Interviewer: Which surface of the target does the binder cover?

Designer: A patch of strands, helices and loops on a glutaredoxin domain-containing protein from Bacillota, where hydrophobic side chains lie among charged ones. The binder is a nanobody, reaching it with all three CDR loops.

Interviewer: The target sequence is MKKIIVFGSKHCPDCQPMQDYLKENNIDFIYLDITENMFYLKTFLKLRDTREEFSEIKAKGLVGIPCVNINDGEALYFEKPSIESLV

The starting nanobody, numbered sequentially, is EVQLQASGGGLVQAGGSLRLSCAASGSNINVNRWAWYRQSPGKERELVAKSLYGKIYYADSVKGRFTISNDAAKNTVDLQMNSLKPEDTAVYYCNALLAVITEDDVEVEDVWGQGTQVTVSS

How should we read the outcomes?

Designer: Every structure and binding effect here is computed, not measured. Each trial is compared with the parent sequence, the best design up to that point.

Interviewer: What's the predicted effect of Tyr53Trp with Tyr57Leu, both in CDR2?

Designer: Positive, so both mutations enter the parent sequence. Trp53 still lies against target Lys23, Phe29 and Tyr31, though it loses tyrosine's hydrogen bond to the Tyr31 backbone. Position 57 only grazes the target either way. The gain may come from CDR1, where Asn30 now hydrogen-bonds to target Tyr40 and Asn32 to the target's Tyr31 backbone.

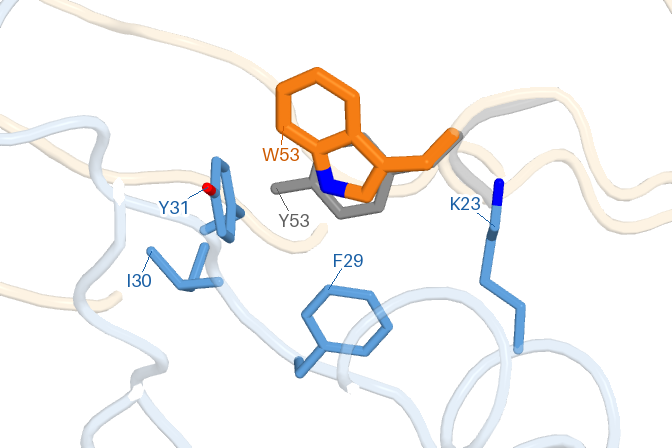
Tyr53Trp beside target Lys23, Phe29 and Tyr31, with the old side chain gray, the new one orange and target residues blue. Throughout, dashed lines are the polar contacts of just the one model drawn; a bond that most other predictions lack is treated as absent in the text.

Interviewer: Is the Trp53Tyr and Lys55Tyr variant predicted to bind more tightly than the parent sequence?

Designer: No, more weakly. Tyr53 regains its hydrogen bond, but both new CDR1 bonds disappear. Tyr55 keeps contact with target Lys23 while giving up lysine's salt bridge to target Glu24. Either loss could matter.

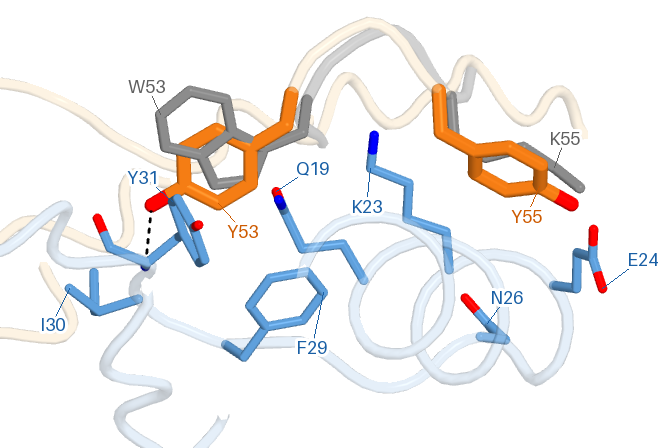
Trp53Tyr and Lys55Tyr near target Lys23, Glu24 and Tyr31.

Interviewer: Would Asn32Met with Lys55Asp hurt the modelled grip?

Designer: Yes, badly, leaving no reliable binding pose. Methionine cannot replace asparagine's hydrogen bond to the target's Tyr31 backbone, and aspartate would put a negative charge near target Glu24, where lysine supplied a positive one.

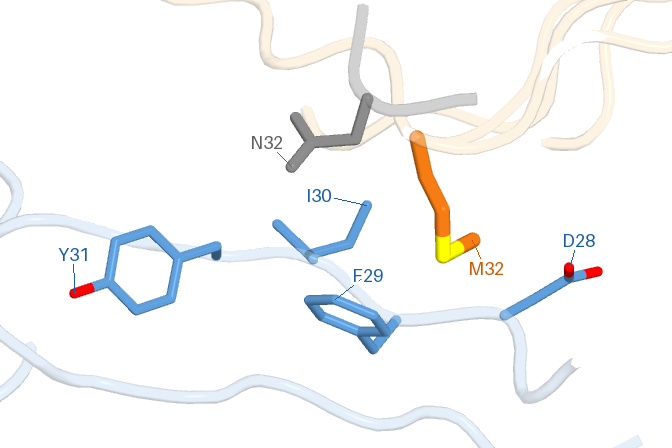
Asn32Met beside target Ile30 and Tyr31.

Interviewer: Is Asn30Met with Leu52Phe a predicted upgrade?

Designer: No, a steep downgrade, with no convincing complex. Methionine removes the polar group that bonded to target Tyr40, and phenylalanine may be too bulky where leucine nestled against target Lys23 and Phe29.

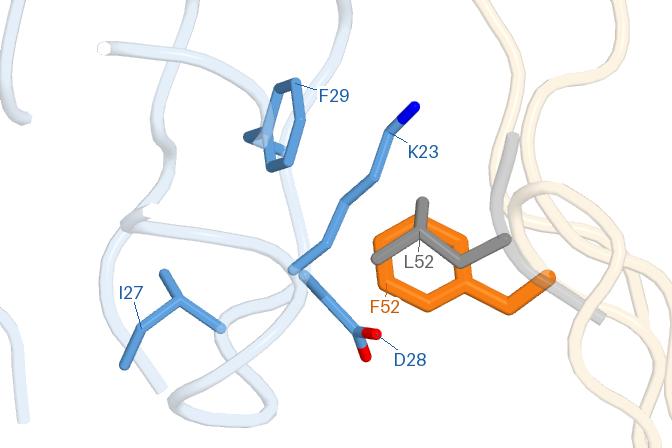
Leu52Phe beside target Lys23 and Phe29.

Interviewer: What's the computed effect of Asn30Ile with Asn32Phe?

Designer: Strongly negative. The binder's Ile30 touches target Tyr40, and its Phe32 touches target Ile30, but both asparagine hydrogen bonds are gone. Hydrophobic contact alone seems a poor substitute here.

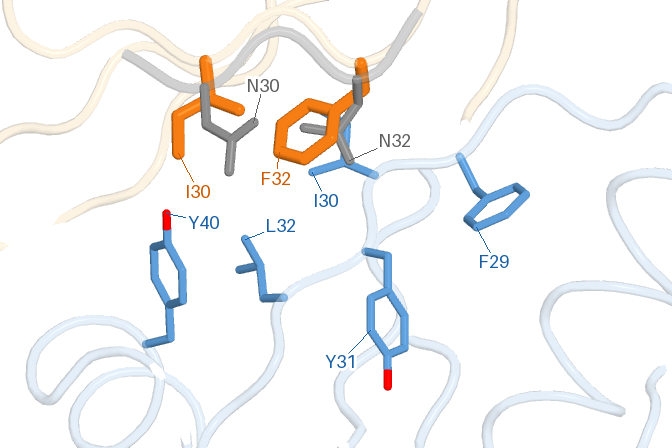
Asn30Ile and Asn32Phe near target Ile30, Tyr31 and Tyr40.

Interviewer: Should Leu52Ala with Leu57Lys bind more tightly?

Designer: No, predicted binding is much weaker, and the placement becomes uncertain. Alanine is probably too short to cover target Lys23 and Phe29. Leu57 only brushed target Asn26, though the new charge there could also contribute.

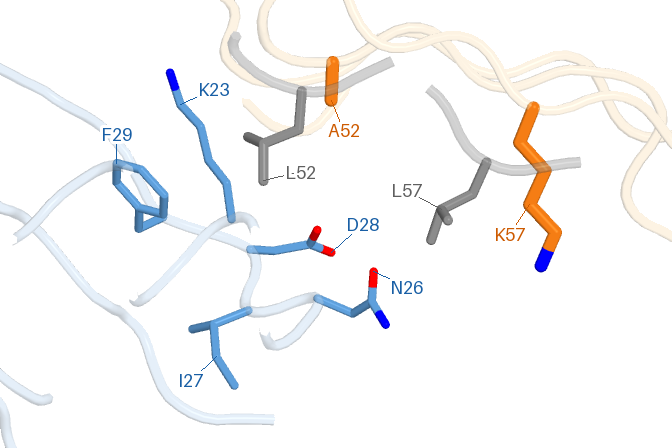
Leu52Ala and Leu57Lys near target Lys23, Asn26 and Phe29.

Interviewer: Would Leu52Asn with Leu57Ala loosen the predicted hold?

Designer: Yes, greatly. Asn52 hydrogen-bonds to target Asp28 but abandons leucine's packing on target Lys23 and Phe29, and Ala57 makes no lasting contact. The binder's Leu97 also loses Phe29, suggesting that covering this ring matters more than the added bond.

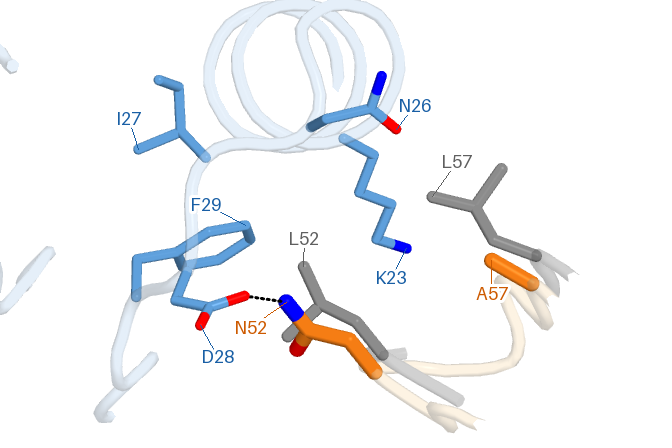
Leu52Asn and Leu57Ala near target Lys23, Asp28 and Phe29.

Interviewer: In CDR3, is Ile101Phe with Glu103Tyr an upgrade?

Designer: No, it's a large predicted downgrade. Phe101 meets target Phe39 and Tyr40 as isoleucine did, and position 103 still just skims Phe39. The binder's Val106 loses target Tyr40, but the contacts hardly explain so large a drop.

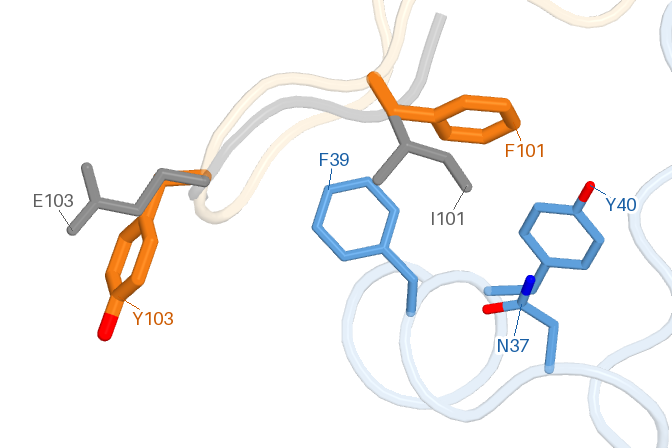
Ile101Phe and Glu103Tyr near target Phe39 and Tyr40.

Interviewer: What's the predicted effect of Leu97Thr with Val106Asp?

Designer: Sharply negative, with no trustworthy pose. Leu97 spanned target Asp28, Phe29 and Ile30, and threonine is shorter and more polar. Val106 rested on target Leu32, Phe39 and Tyr40, a greasy patch where burying a charge is probably costly.

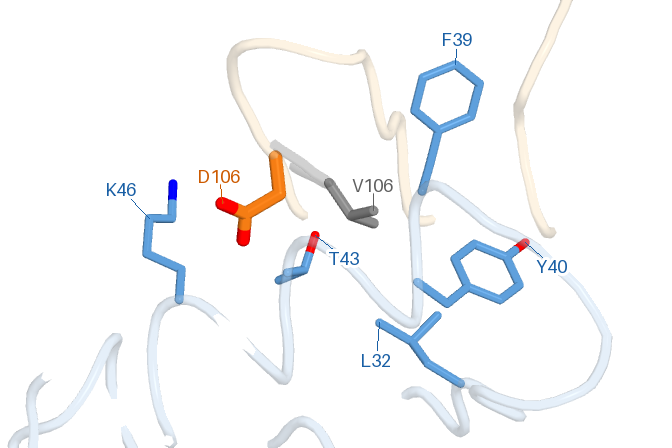
Val106Asp beside target Leu32, Phe39 and Tyr40.

Interviewer: Does Lys50Gln with Asp104Trp bind more tightly in the prediction?

Designer: No, far more weakly, and no clear arrangement emerges. Neutral glutamine cannot keep Lys50's salt bridge to target Asp28. Asp104 bonded to target Lys46 through its backbone, which tryptophan's bulk might displace.

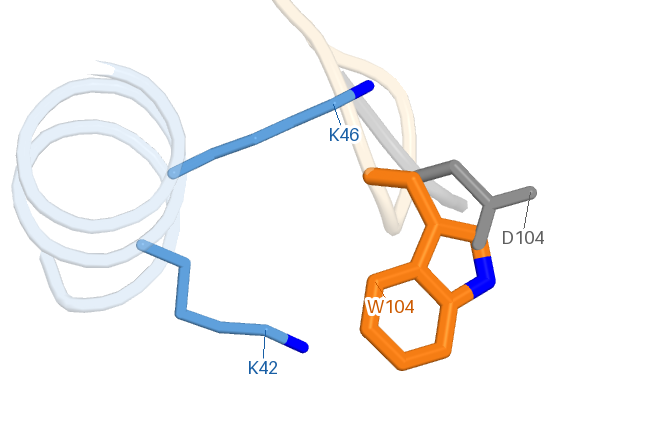
Asp104Trp near target Lys42 and Lys46.

Interviewer: Would Leu97His with Thr102Gly hurt the computed grip?

Designer: Yes, severely; the binder finds no dependable position. Histidine brings a polar ring to leucine's place against target Phe29 and Ile30. Thr102 scarcely met target Phe39, but glycine could make the loop floppier.

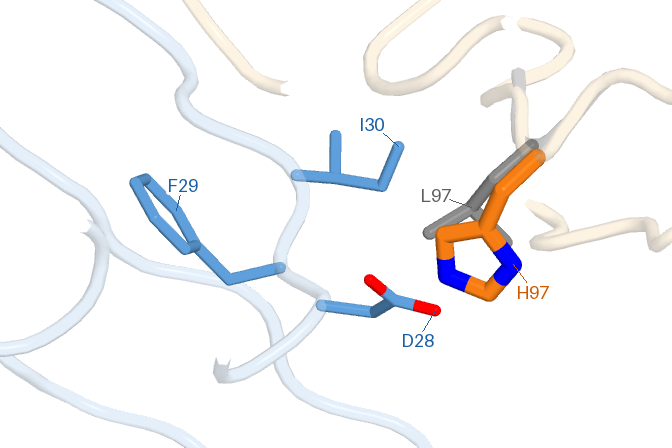
Leu97His beside target Asp28, Phe29 and Ile30.

Interviewer: Is Asp104Tyr with Asp105Trp an upgrade?

Designer: No, a predicted downgrade. Tyr104 loses the backbone bond to target Lys46 and only glances off target Phe39 and Lys42. Trp105 trades a hydrogen bond to target Thr43 for packing on Thr43 and Lys46. Removing two negative charges near these lysines may outweigh that packing.

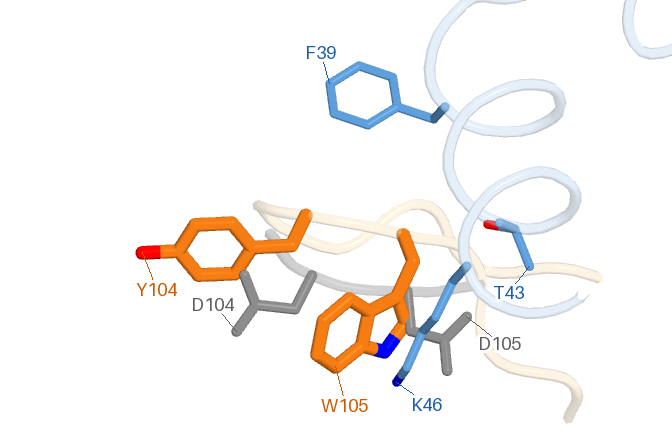
Asp104Tyr and Asp105Trp near target Phe39, Thr43 and Lys46.

Interviewer: What's the modelled effect of Asn30His with Leu52Asn?

Designer: Very negative, without a credible pose. Histidine may not reproduce the bond to target Tyr40, and asparagine again takes away the hydrophobic side chain beside target Lys23 and Phe29. Leu52 looks important, although it has never been changed alone.

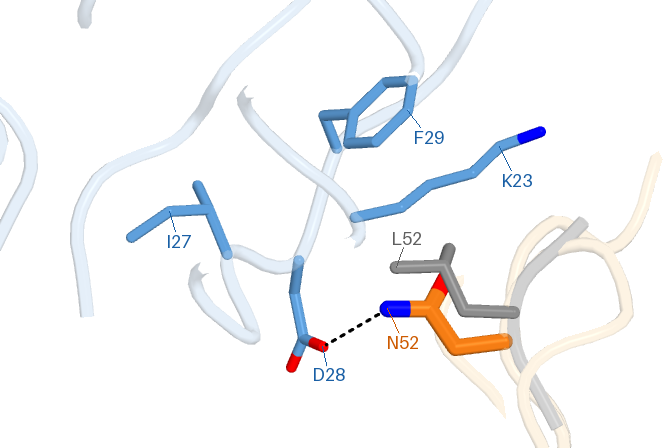
Leu52Asn beside target Lys23, Asp28 and Phe29.

Interviewer: Is Trp53Leu with Lys55Tyr expected to bind more tightly?

Designer: Yes, and this becomes the parent sequence. Leu53 gives up target Tyr31 but keeps the backbone bond to target Lys23 and the packing on Lys23 and Phe29. Tyr55 now lies against both target Lys23 and Glu24, without the salt bridge. The second trial differs only in having Tyr53, so alongside Tyr55, leucine is favored over tyrosine, perhaps because it lets its neighbor settle closer.

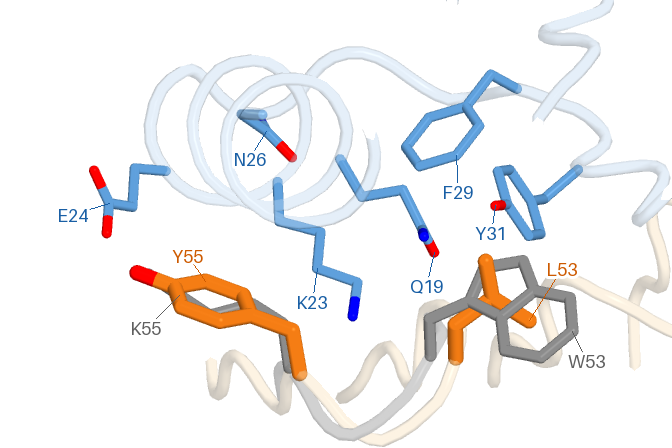
Trp53Leu and Lys55Tyr near target Lys23, Glu24 and Phe29.

Interviewer: Would Asn32Gln with Ala99Val hurt the predicted grip?

Designer: No, it would improve it, and both mutations carry forward. Gln32 keeps the contact with target Ile30 and the bond to the target's Tyr31 backbone, and adds packing on Tyr31. Ala99 hardly reached target Ile30 and Leu32, whereas valine presses on both and on Tyr40, plausibly filling a gap. The binder's Asn30 and Asp104 lose their hydrogen bonds, so those appear dispensable here.

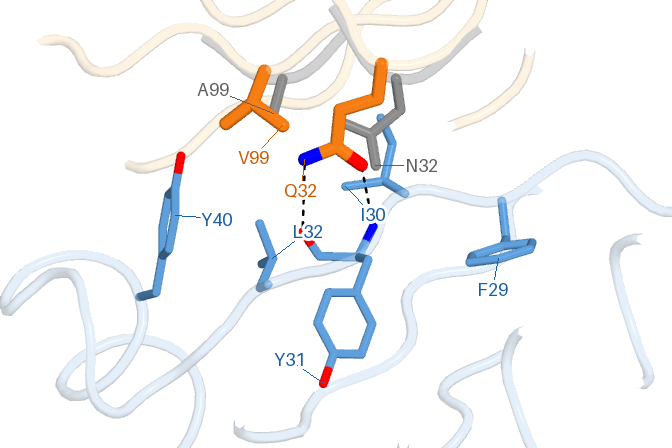
Asn32Gln and Ala99Val near target Ile30, Tyr31, Leu32 and Tyr40.

Interviewer: Is Leu98Trp with Val108Ala an upgrade?

Designer: No, the prediction is a downgrade. Trp98, like leucine, only brushes target Ile30. Val108 covered target Lys3, Ile5 and Ile30, while alanine reaches Ile30 alone. That lost packing is a likely cause.

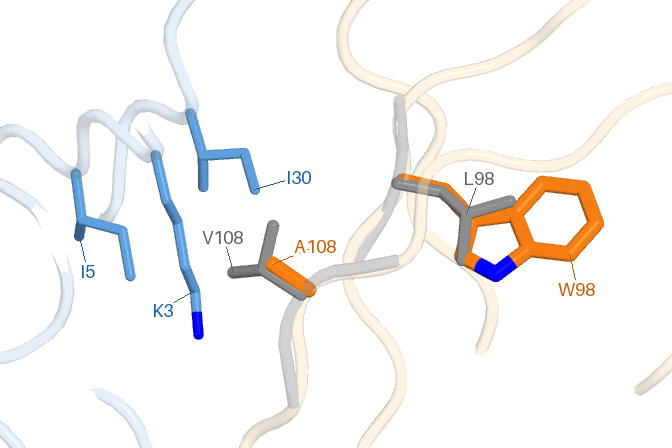
Leu98Trp and Val108Ala near target Lys3, Ile5 and Ile30.

Interviewer: What's the predicted effect of Tyr55Gly with Asp104Leu?

Designer: Heavily negative, with no well-defined complex. Glycine removes the ring lying on target Lys23 and Glu24. Asp104 was making only faint contact with target Phe39, though losing its charge may also count.

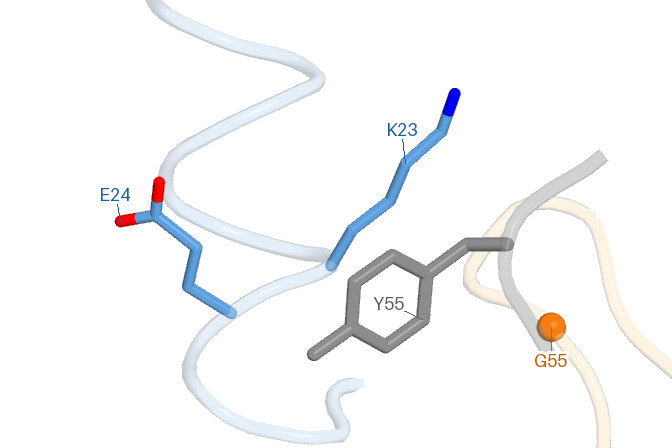
Tyr55Gly beside target Lys23 and Glu24.

Interviewer: Which design is best overall?

Designer: The one carrying Asn32Gln, Tyr53Leu, Lys55Tyr, Tyr57Leu and Ala99Val. It is predicted to bind far better than the starting nanobody, with a confidently modelled interface.

Its sequence is EVQLQASGGGLVQAGGSLRLSCAASGSNINVQRWAWYRQSPGKERELVAKSLLGYILYADSVKGRFTISNDAAKNTVDLQMNSLKPEDTAVYYCNALLVVITEDDVEVEDVWGQGTQVTVSS

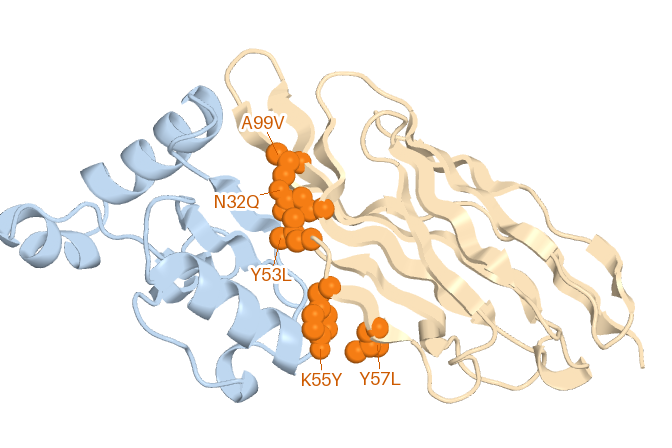
The final complex, with the target pale blue, the binder pale orange and side chains that differ from the start as orange spheres.

Interviewer: What does this target want from a binder?

Designer: The predictions favor medium-sized aliphatic side chains over its hydrophobic surface. That means Leu52, Leu53 and Leu97 around target Phe29, Val99 and Val108 on target Ile30 and its neighbors, and Ile101 and Val106 against target Phe39 and Tyr40.

Around that core, they favor an amide at binder position 32 to bond with the target's Tyr31 backbone, positive Arg33 and Lys50 facing target Asp28, and Tyr55, paired with Leu53, across target Lys23 and Glu24.

They disfavor shrinking the core side chains or making them polar, removing the CDR1 amides, putting aspartate or glycine at binder position 55, and adding aromatic bulk to CDR3. Because the mutations come in pairs, most of these individual preferences remain inferences.